# Mutating an antibody Fv against an Archaeoglobus MazG-like protein

A phenylalanine stands out among the glutamates on a largely helical surface of the target, an NTP pyrophosphohydrolase MazG-like domain-containing protein from Archaeoglobus. All structures and outcomes here are computational predictions, and no effect on binding has been measured experimentally.

Target: MDYSQLAEKFIKEMYAKYMKRVNKPGNTPQPWYDFPREQLLSRLFEEIEELRGAVDKGDDENLKDELLDVANFCMYLWGKLTYLG

Starting Fv: VH: EVQLQESGPSLVKPSQTLSLTCSVTGDLVDNDRWSWIRKFPGNKLEYMGYINYRGYPFYHPSLKSRISITRDTSKNQHYLQLSSVTTEDTATYYCANREGDYWGEGTLVTVSA VL: DIVLTQSPATLSVTPGDSVSLSCRASQSVMALLHWYQQKSHESPRLLIKYANQRDSGIPSRFSGSGSGTDFTLSINSVETEDFGMYFCQQVYRSLRTFGGGTKLEIK

The predicted pose of the binder on its target:
């Protein structure tokens, strides 16, 4: 499995996690547009602390799930900084 | 509208376990993160811990050995248990969502002999 | 733990006065600080998120400012319904902490 194949699989998991969390009837929020930088940072820091908890417990399934949350908030912040200034 | 309601005993004896229920209406208990906060006599607030979207709890380190936060998705409730209570645990206990937008009414729990 | 020190402990004012409440953090929390109001016999009410963002339905007379360690809640032209306790809360660490509170009371 090369880098591109791994990235494609990871992005699909990230998107599934995003849709599960933000997809509400009638509207789909876009965190990189809709949330201020400070809120995205607070959420990222929280997800990192939850990730540490999964590591400390040796819970690899929860750890994989927390990695997706961390990655999504990284992407939202990066997108806000890149396209919205 | 999301509404939260605490329930449980108002009087607990020292060394017993304090057990409280938060009933959630207007949303599913697995659609948010849920916190327990207490207010001591003298207007001091303490964030006790929360339970995340997957049902994993996170606790204040000073309480870690005595606290349990759990949920029941079939009853749409989440719970606080605090073991080995002392009179210093006398407080008004609140449940809230983690963002702090929704709070229960609070329930006074008195720990006395 | 991140300690939040609120001052003054009590602030006595006449309706119509403008006031500022202080919250000082023991270490930087960036802009990750909330303000709550709690009136007698009520639950806390979220006023200001992330230092300066009013929560939905909060009157424009409430505003927040600051970052790092020094934060201010301002109330422009206090109304009789505003009397009560005000708490800051840091949301920088998952172990959130509250300030000791400021009581806003009628003079």

HC and LC mark the binder's heavy and light chains, and residues without a prefix belong to the target. Numbering is sequential along each chain. Each candidate is built from and compared with the reference, the best design so far, initially the starting Fv.

## Candidate 1: HC F58I / LC Y50F

HC F58I / LC Y50F ranks about level with the reference and is not kept. Isoleucine replaces the HC F58 ring against E50, while LC F50 meets E38, Q39 and S42 as the tyrosine does. HC R33 also gains contact with R43. The LC Y50 hydroxyl seems dispensable in this pairing.

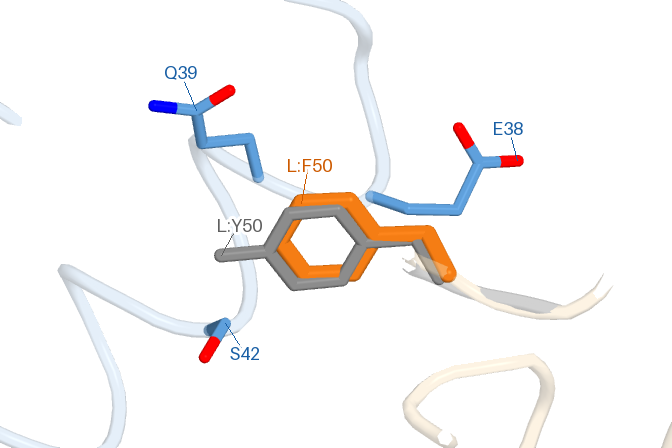
LC Y50F, with the old side chain gray, the new one orange, and target E38, Q39 and S42 blue. These views use one predicted model apiece and draw its polar contacts as dashes; the text counts only contacts that most of the models share.

## Candidate 2: HC R54H / LC Y50K

This pair ranks far worse. In the reference, HC R54 hydrogen-bonds to N62 and forms a salt bridge with D65. Histidine is shorter and mostly neutral, and lysine lacks the flat face of LC Y50. Either loss could matter, but the candidate cannot be placed reliably on the target.

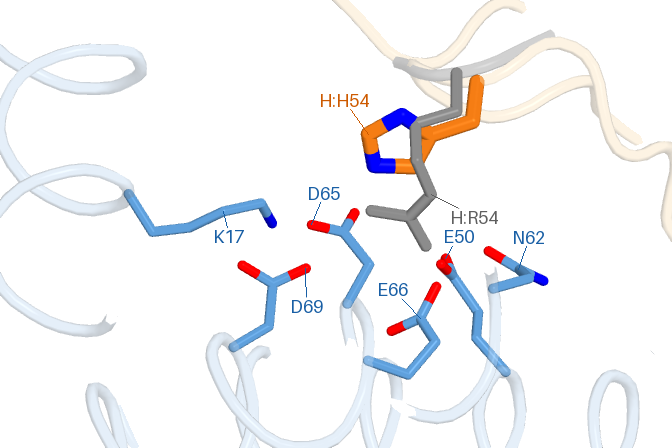
HC R54H overlaid on the reference pose, near N62, D65, E66 and D69.

## Candidate 3: HC Y50F

HC Y50F alone ranks far worse, leaving the binding geometry uncertain. The mutation removes only the hydroxyl that hydrogen-bonds to E50, which suggests that this bond helps anchor CDR-H2.

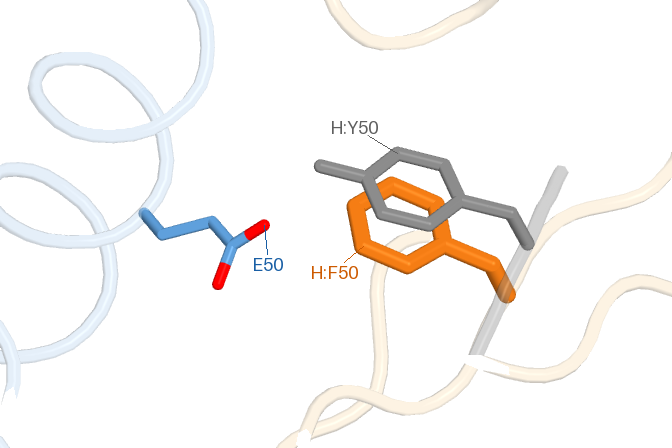
HC Y50F beside E50.

## Candidate 4: HC Y53F / HC F58N / LC S94R

Together these mutations rank far worse. The original residues touch R21, E50 and E49, respectively, and no trustworthy model shows what their replacements do. Arginine might crowd the spot where the LC S94 backbone bonds to E49, but its effect is not isolated.

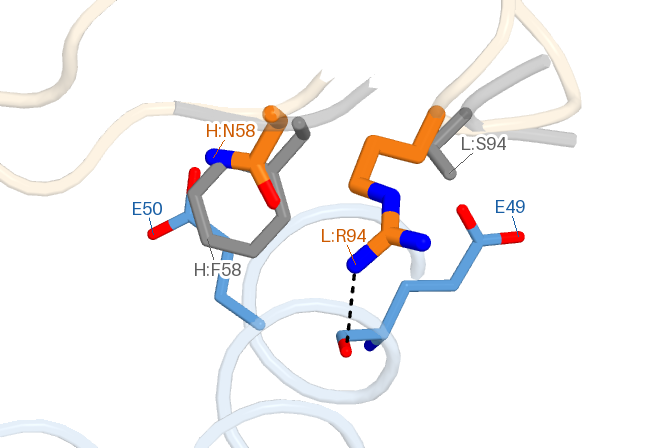
LC S94R and HC F58N with E49 and E50.

## Candidate 5: HC Y50I / LC L32G

The ranking is far worse with HC Y50I / LC L32G, and the pose is unresolved. Isoleucine cannot hydrogen-bond to E50, echoing candidate 3. Glycine also removes the side chain lying against E38, S42 and F45, so both mutations may contribute.

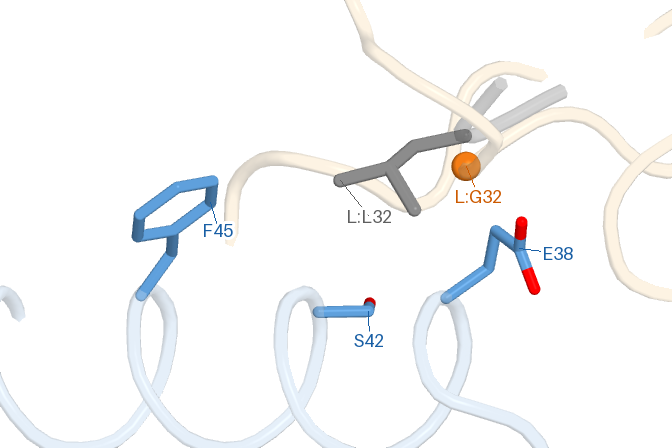
LC L32G superimposed on the reference pose, with E38, S42 and F45.

## Candidate 6: HC Y53N / HC R54K / LC L32R

This combination ranks far worse. It alters the binder's partners for R21 and D65 and puts a long, charged side chain where leucine meets F45. Without a dependable complex, the contacts cannot say which mutation is responsible.

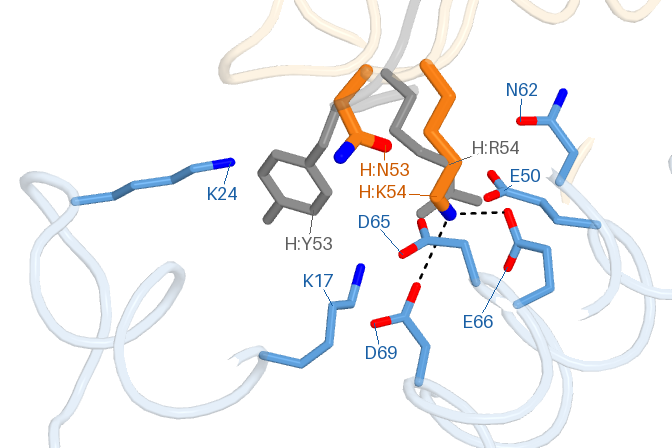
HC R54K and HC Y53N with target residues including K24, N62 and D65.

## Candidate 7: HC Y53R / LC Y50I

HC Y53R / LC Y50I ranks far worse and yields no credible placement. Arginine may be repelled by R21, which HC Y53 contacts in the reference. Isoleucine may also be a poor substitute for the ring against E38 and Q39.

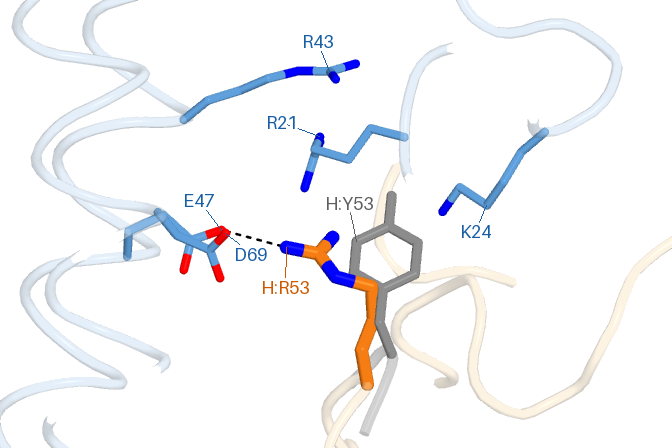
HC Y53R amid R21, K24, R43, E47 and D69.

## Candidate 8: HC Y56P

With HC Y56P, the design ranks far worse. The tyrosine hydrogen-bonds to D59 and rests against N62. Proline's contacts cannot be established, but it probably gives up these interactions and may distort CDR-H2. The starting Fv remains the reference.

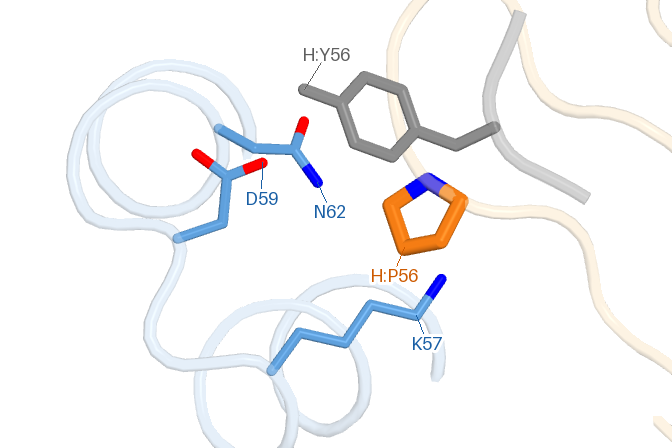
HC Y56P laid onto the reference pose, near K57, D59 and N62.

## Candidate 9: HC R98Q

HC R98Q ranks better and becomes the reference. A salt bridge to E46 gives way to glancing contact with R43 and E46, while LC S94 gains contact with E46. HC R33 and LC R96 already pair with that glutamate, so a neutral residue may relieve a buildup of positive charge near R43.

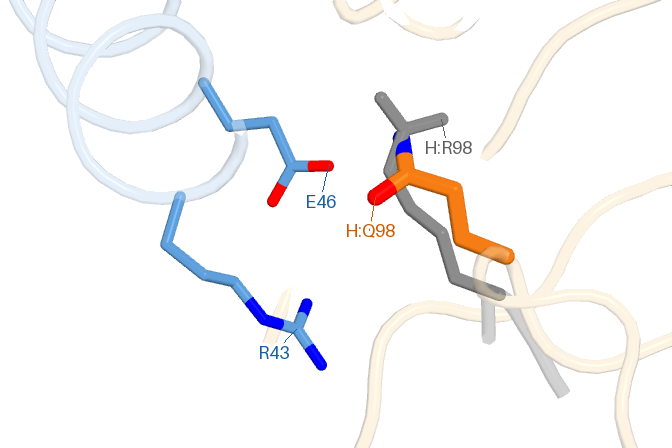
HC R98Q beside R43 and E46.

## Candidate 10: HC R54K

On its own, HC R54K ranks better and is carried forward. In the current reference, arginine forms salt bridges with E50, D65, E66 and D69. Lysine keeps those to D65 and E66, along with the N62 hydrogen bond, and remains near the like-charged K17.

The contacts do not readily explain the gain, though a compact charged tip may fit this acidic patch more easily. Candidate 6 therefore probably suffers from its other mutations or its different background.

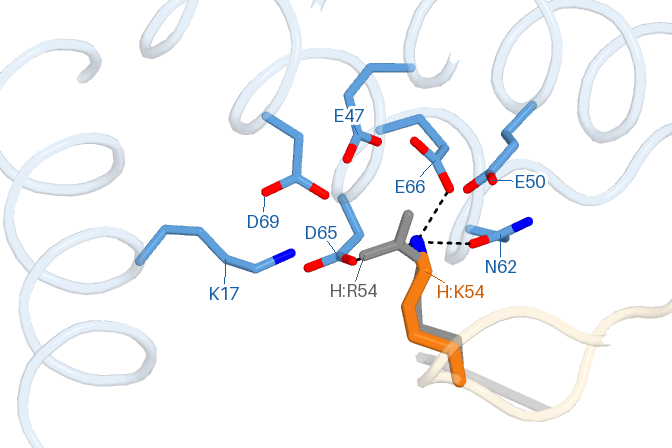
HC R54K with target residues including K17, N62, D65 and E66.

## Candidate 11: HC N31S / LC Y92I

A better ranking makes HC N31S / LC Y92I the new reference. Isoleucine preserves the contact with F45, so nonpolar packing there does not seem to require a ring. Serine only grazes K24, which asparagine contacts more fully, and K24 trades a hydrogen bond with the HC D30 backbone for a salt bridge with HC D27.

Elsewhere, HC Q98 gains a hydrogen bond to E46, and HC E99 no longer sits close to that like charge, although HC R33 now approaches R21. Neither mutation can be credited separately.

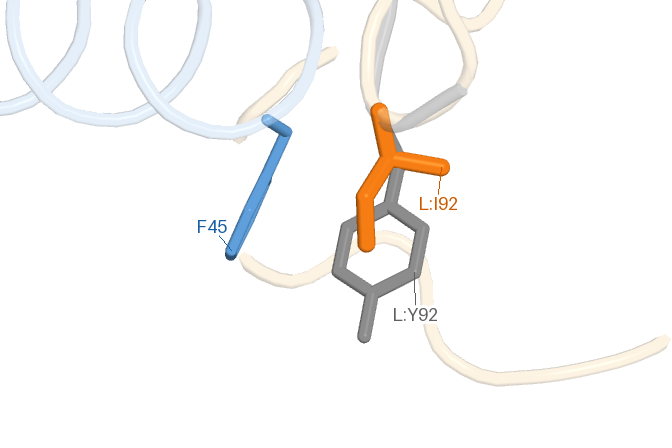
LC Y92I against F45.

## Candidate 12: HC Y53T / HC P57A / LC S94A

This set ranks better, and all three mutations enter the reference. Threonine gives up the tyrosine's hydrogen bonds to K17, R21 and D69, while HC position 57 has no stable target contact before or after. LC A94 loses serine's side-chain bond to E49 but retains the backbone bond and the packing against E46 and E49.

HC K54 gains a salt bridge to D69, and HC Y50 gains contact with E46. HC R33 leaves R21 and meets R43, losing its E47 salt bridge and its packing against E46. The benefit may come from this rearrangement as a whole.

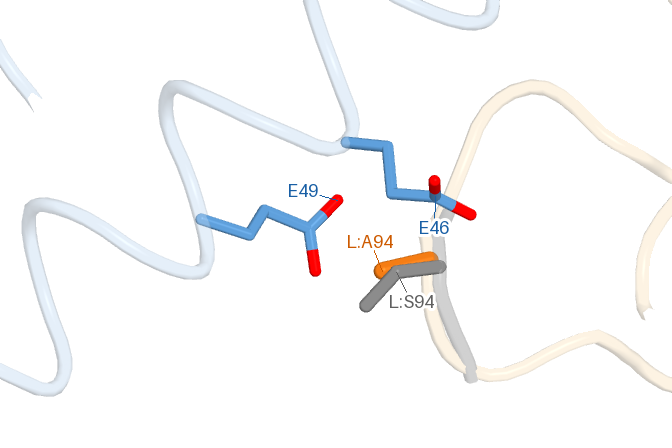
LC S94A next to E46 and E49.

## Candidate 13: HC S31E

HC S31E leaves the ranking essentially unchanged, so the reference keeps serine. Glutamate turns a marginal contact with K24 into packing and a salt bridge. The cost of taking both charges partly out of water may offset their attraction.

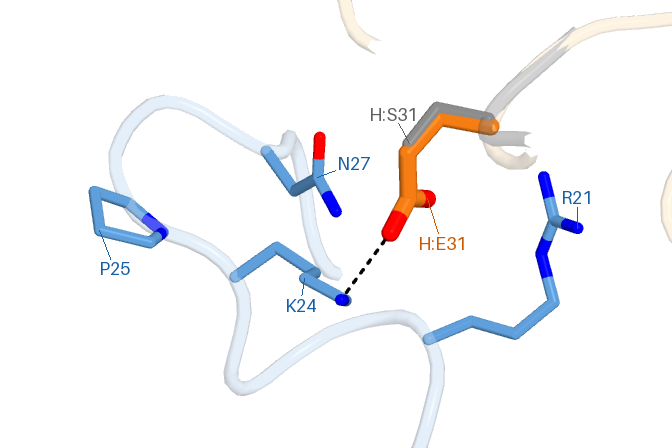
HC S31E near R21, K24, P25 and N27.

## Candidate 14: HC L28K / LC Y50N / LC R93Y

These mutations rank far worse, with no reliable pose to inspect. HC L28 has no persistent target contact, but LC Y50 covers P36, E38 and Q39, and LC R93 forms a salt bridge with E49. Losing the ring or the charge could explain the drop, as could an altered CDR-H1 shape.

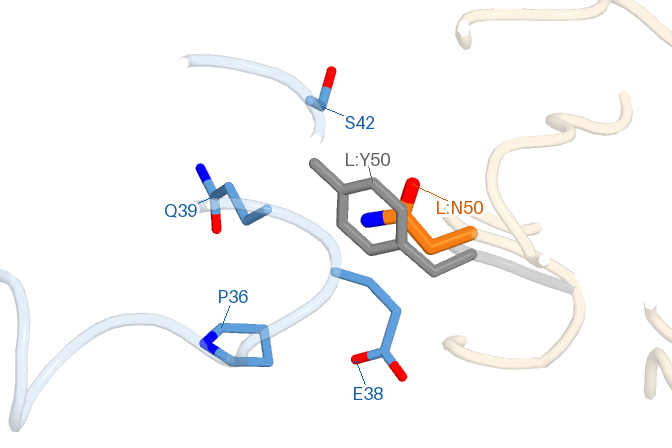
LC Y50N with P36, E38, Q39 and S42.

## Candidate 15: LC Y50R

LC Y50R ranks far worse and is set aside. Arginine could in principle pair with E38, yet no convincing complex emerges. The surface at P36, E38 and Q39 appears to prefer an aromatic ring, consistent with the tolerated phenylalanine and the poorly ranked combinations containing lysine, isoleucine or asparagine here.

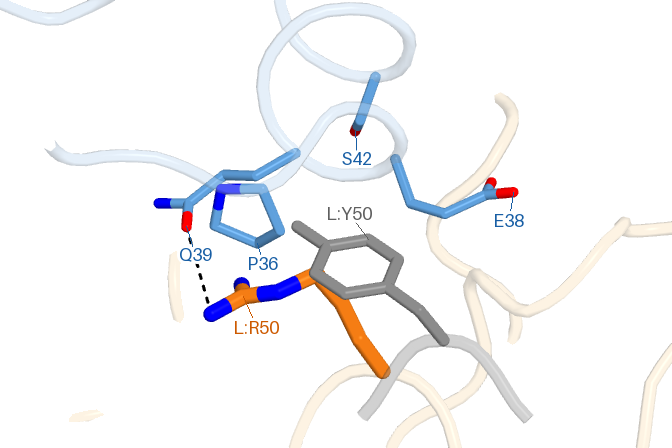
LC Y50R with P36, E38, Q39 and S42.

## The resulting design

Candidate 12 is the best overall, ranking far better than the start with a confidently predicted interface. It carries HC N31S / HC Y53T / HC R54K / HC P57A / HC R98Q / LC Y92I / LC S94A.

Final Fv: VH: EVQLQESGPSLVKPSQTLSLTCSVTGDLVDSDRWSWIRKFPGNKLEYMGYINTKGYAFYHPSLKSRISITRDTSKNQHYLQLSSVTTEDTATYYCANQEGDYWGEGTLVTVSA VL: DIVLTQSPATLSVTPGDSVSLSCRASQSVMALLHWYQQKSHESPRLLIKYANQRDSGIPSRFSGSGSGTDFTLSINSVETEDFGMYFCQQVIRALRTFGGGTKLEIK

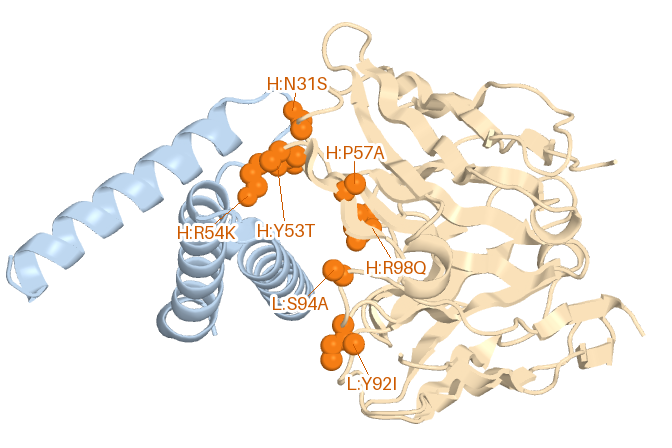
The final complex, with the target pale blue, the binder pale orange and the mutated side chains as orange spheres.

## What the predictions favor

The clearest preferences are for a hydroxyl at HC Y50 facing E50, an aromatic ring at LC position 50 over P36, E38 and Q39, and tyrosine over proline at HC position 56 near D59. Around F45, the models use nonpolar side chains at LC positions 30, 32 and 92, though none is tested alone.

Positive charge is favored selectively. Lysine suits HC position 54 beside D65, E66 and D69, whereas neutral glutamine suits HC position 98, where HC R33 and LC R96 already engage E46. At E49, the best model pairs LC R93 with a backbone hydrogen bond from a small residue at LC position 94.

For predicted binding, avoid removing the HC Y50 hydroxyl, placing proline at HC position 56, or exchanging the LC Y50 ring for a positive charge simply because the site is acidic.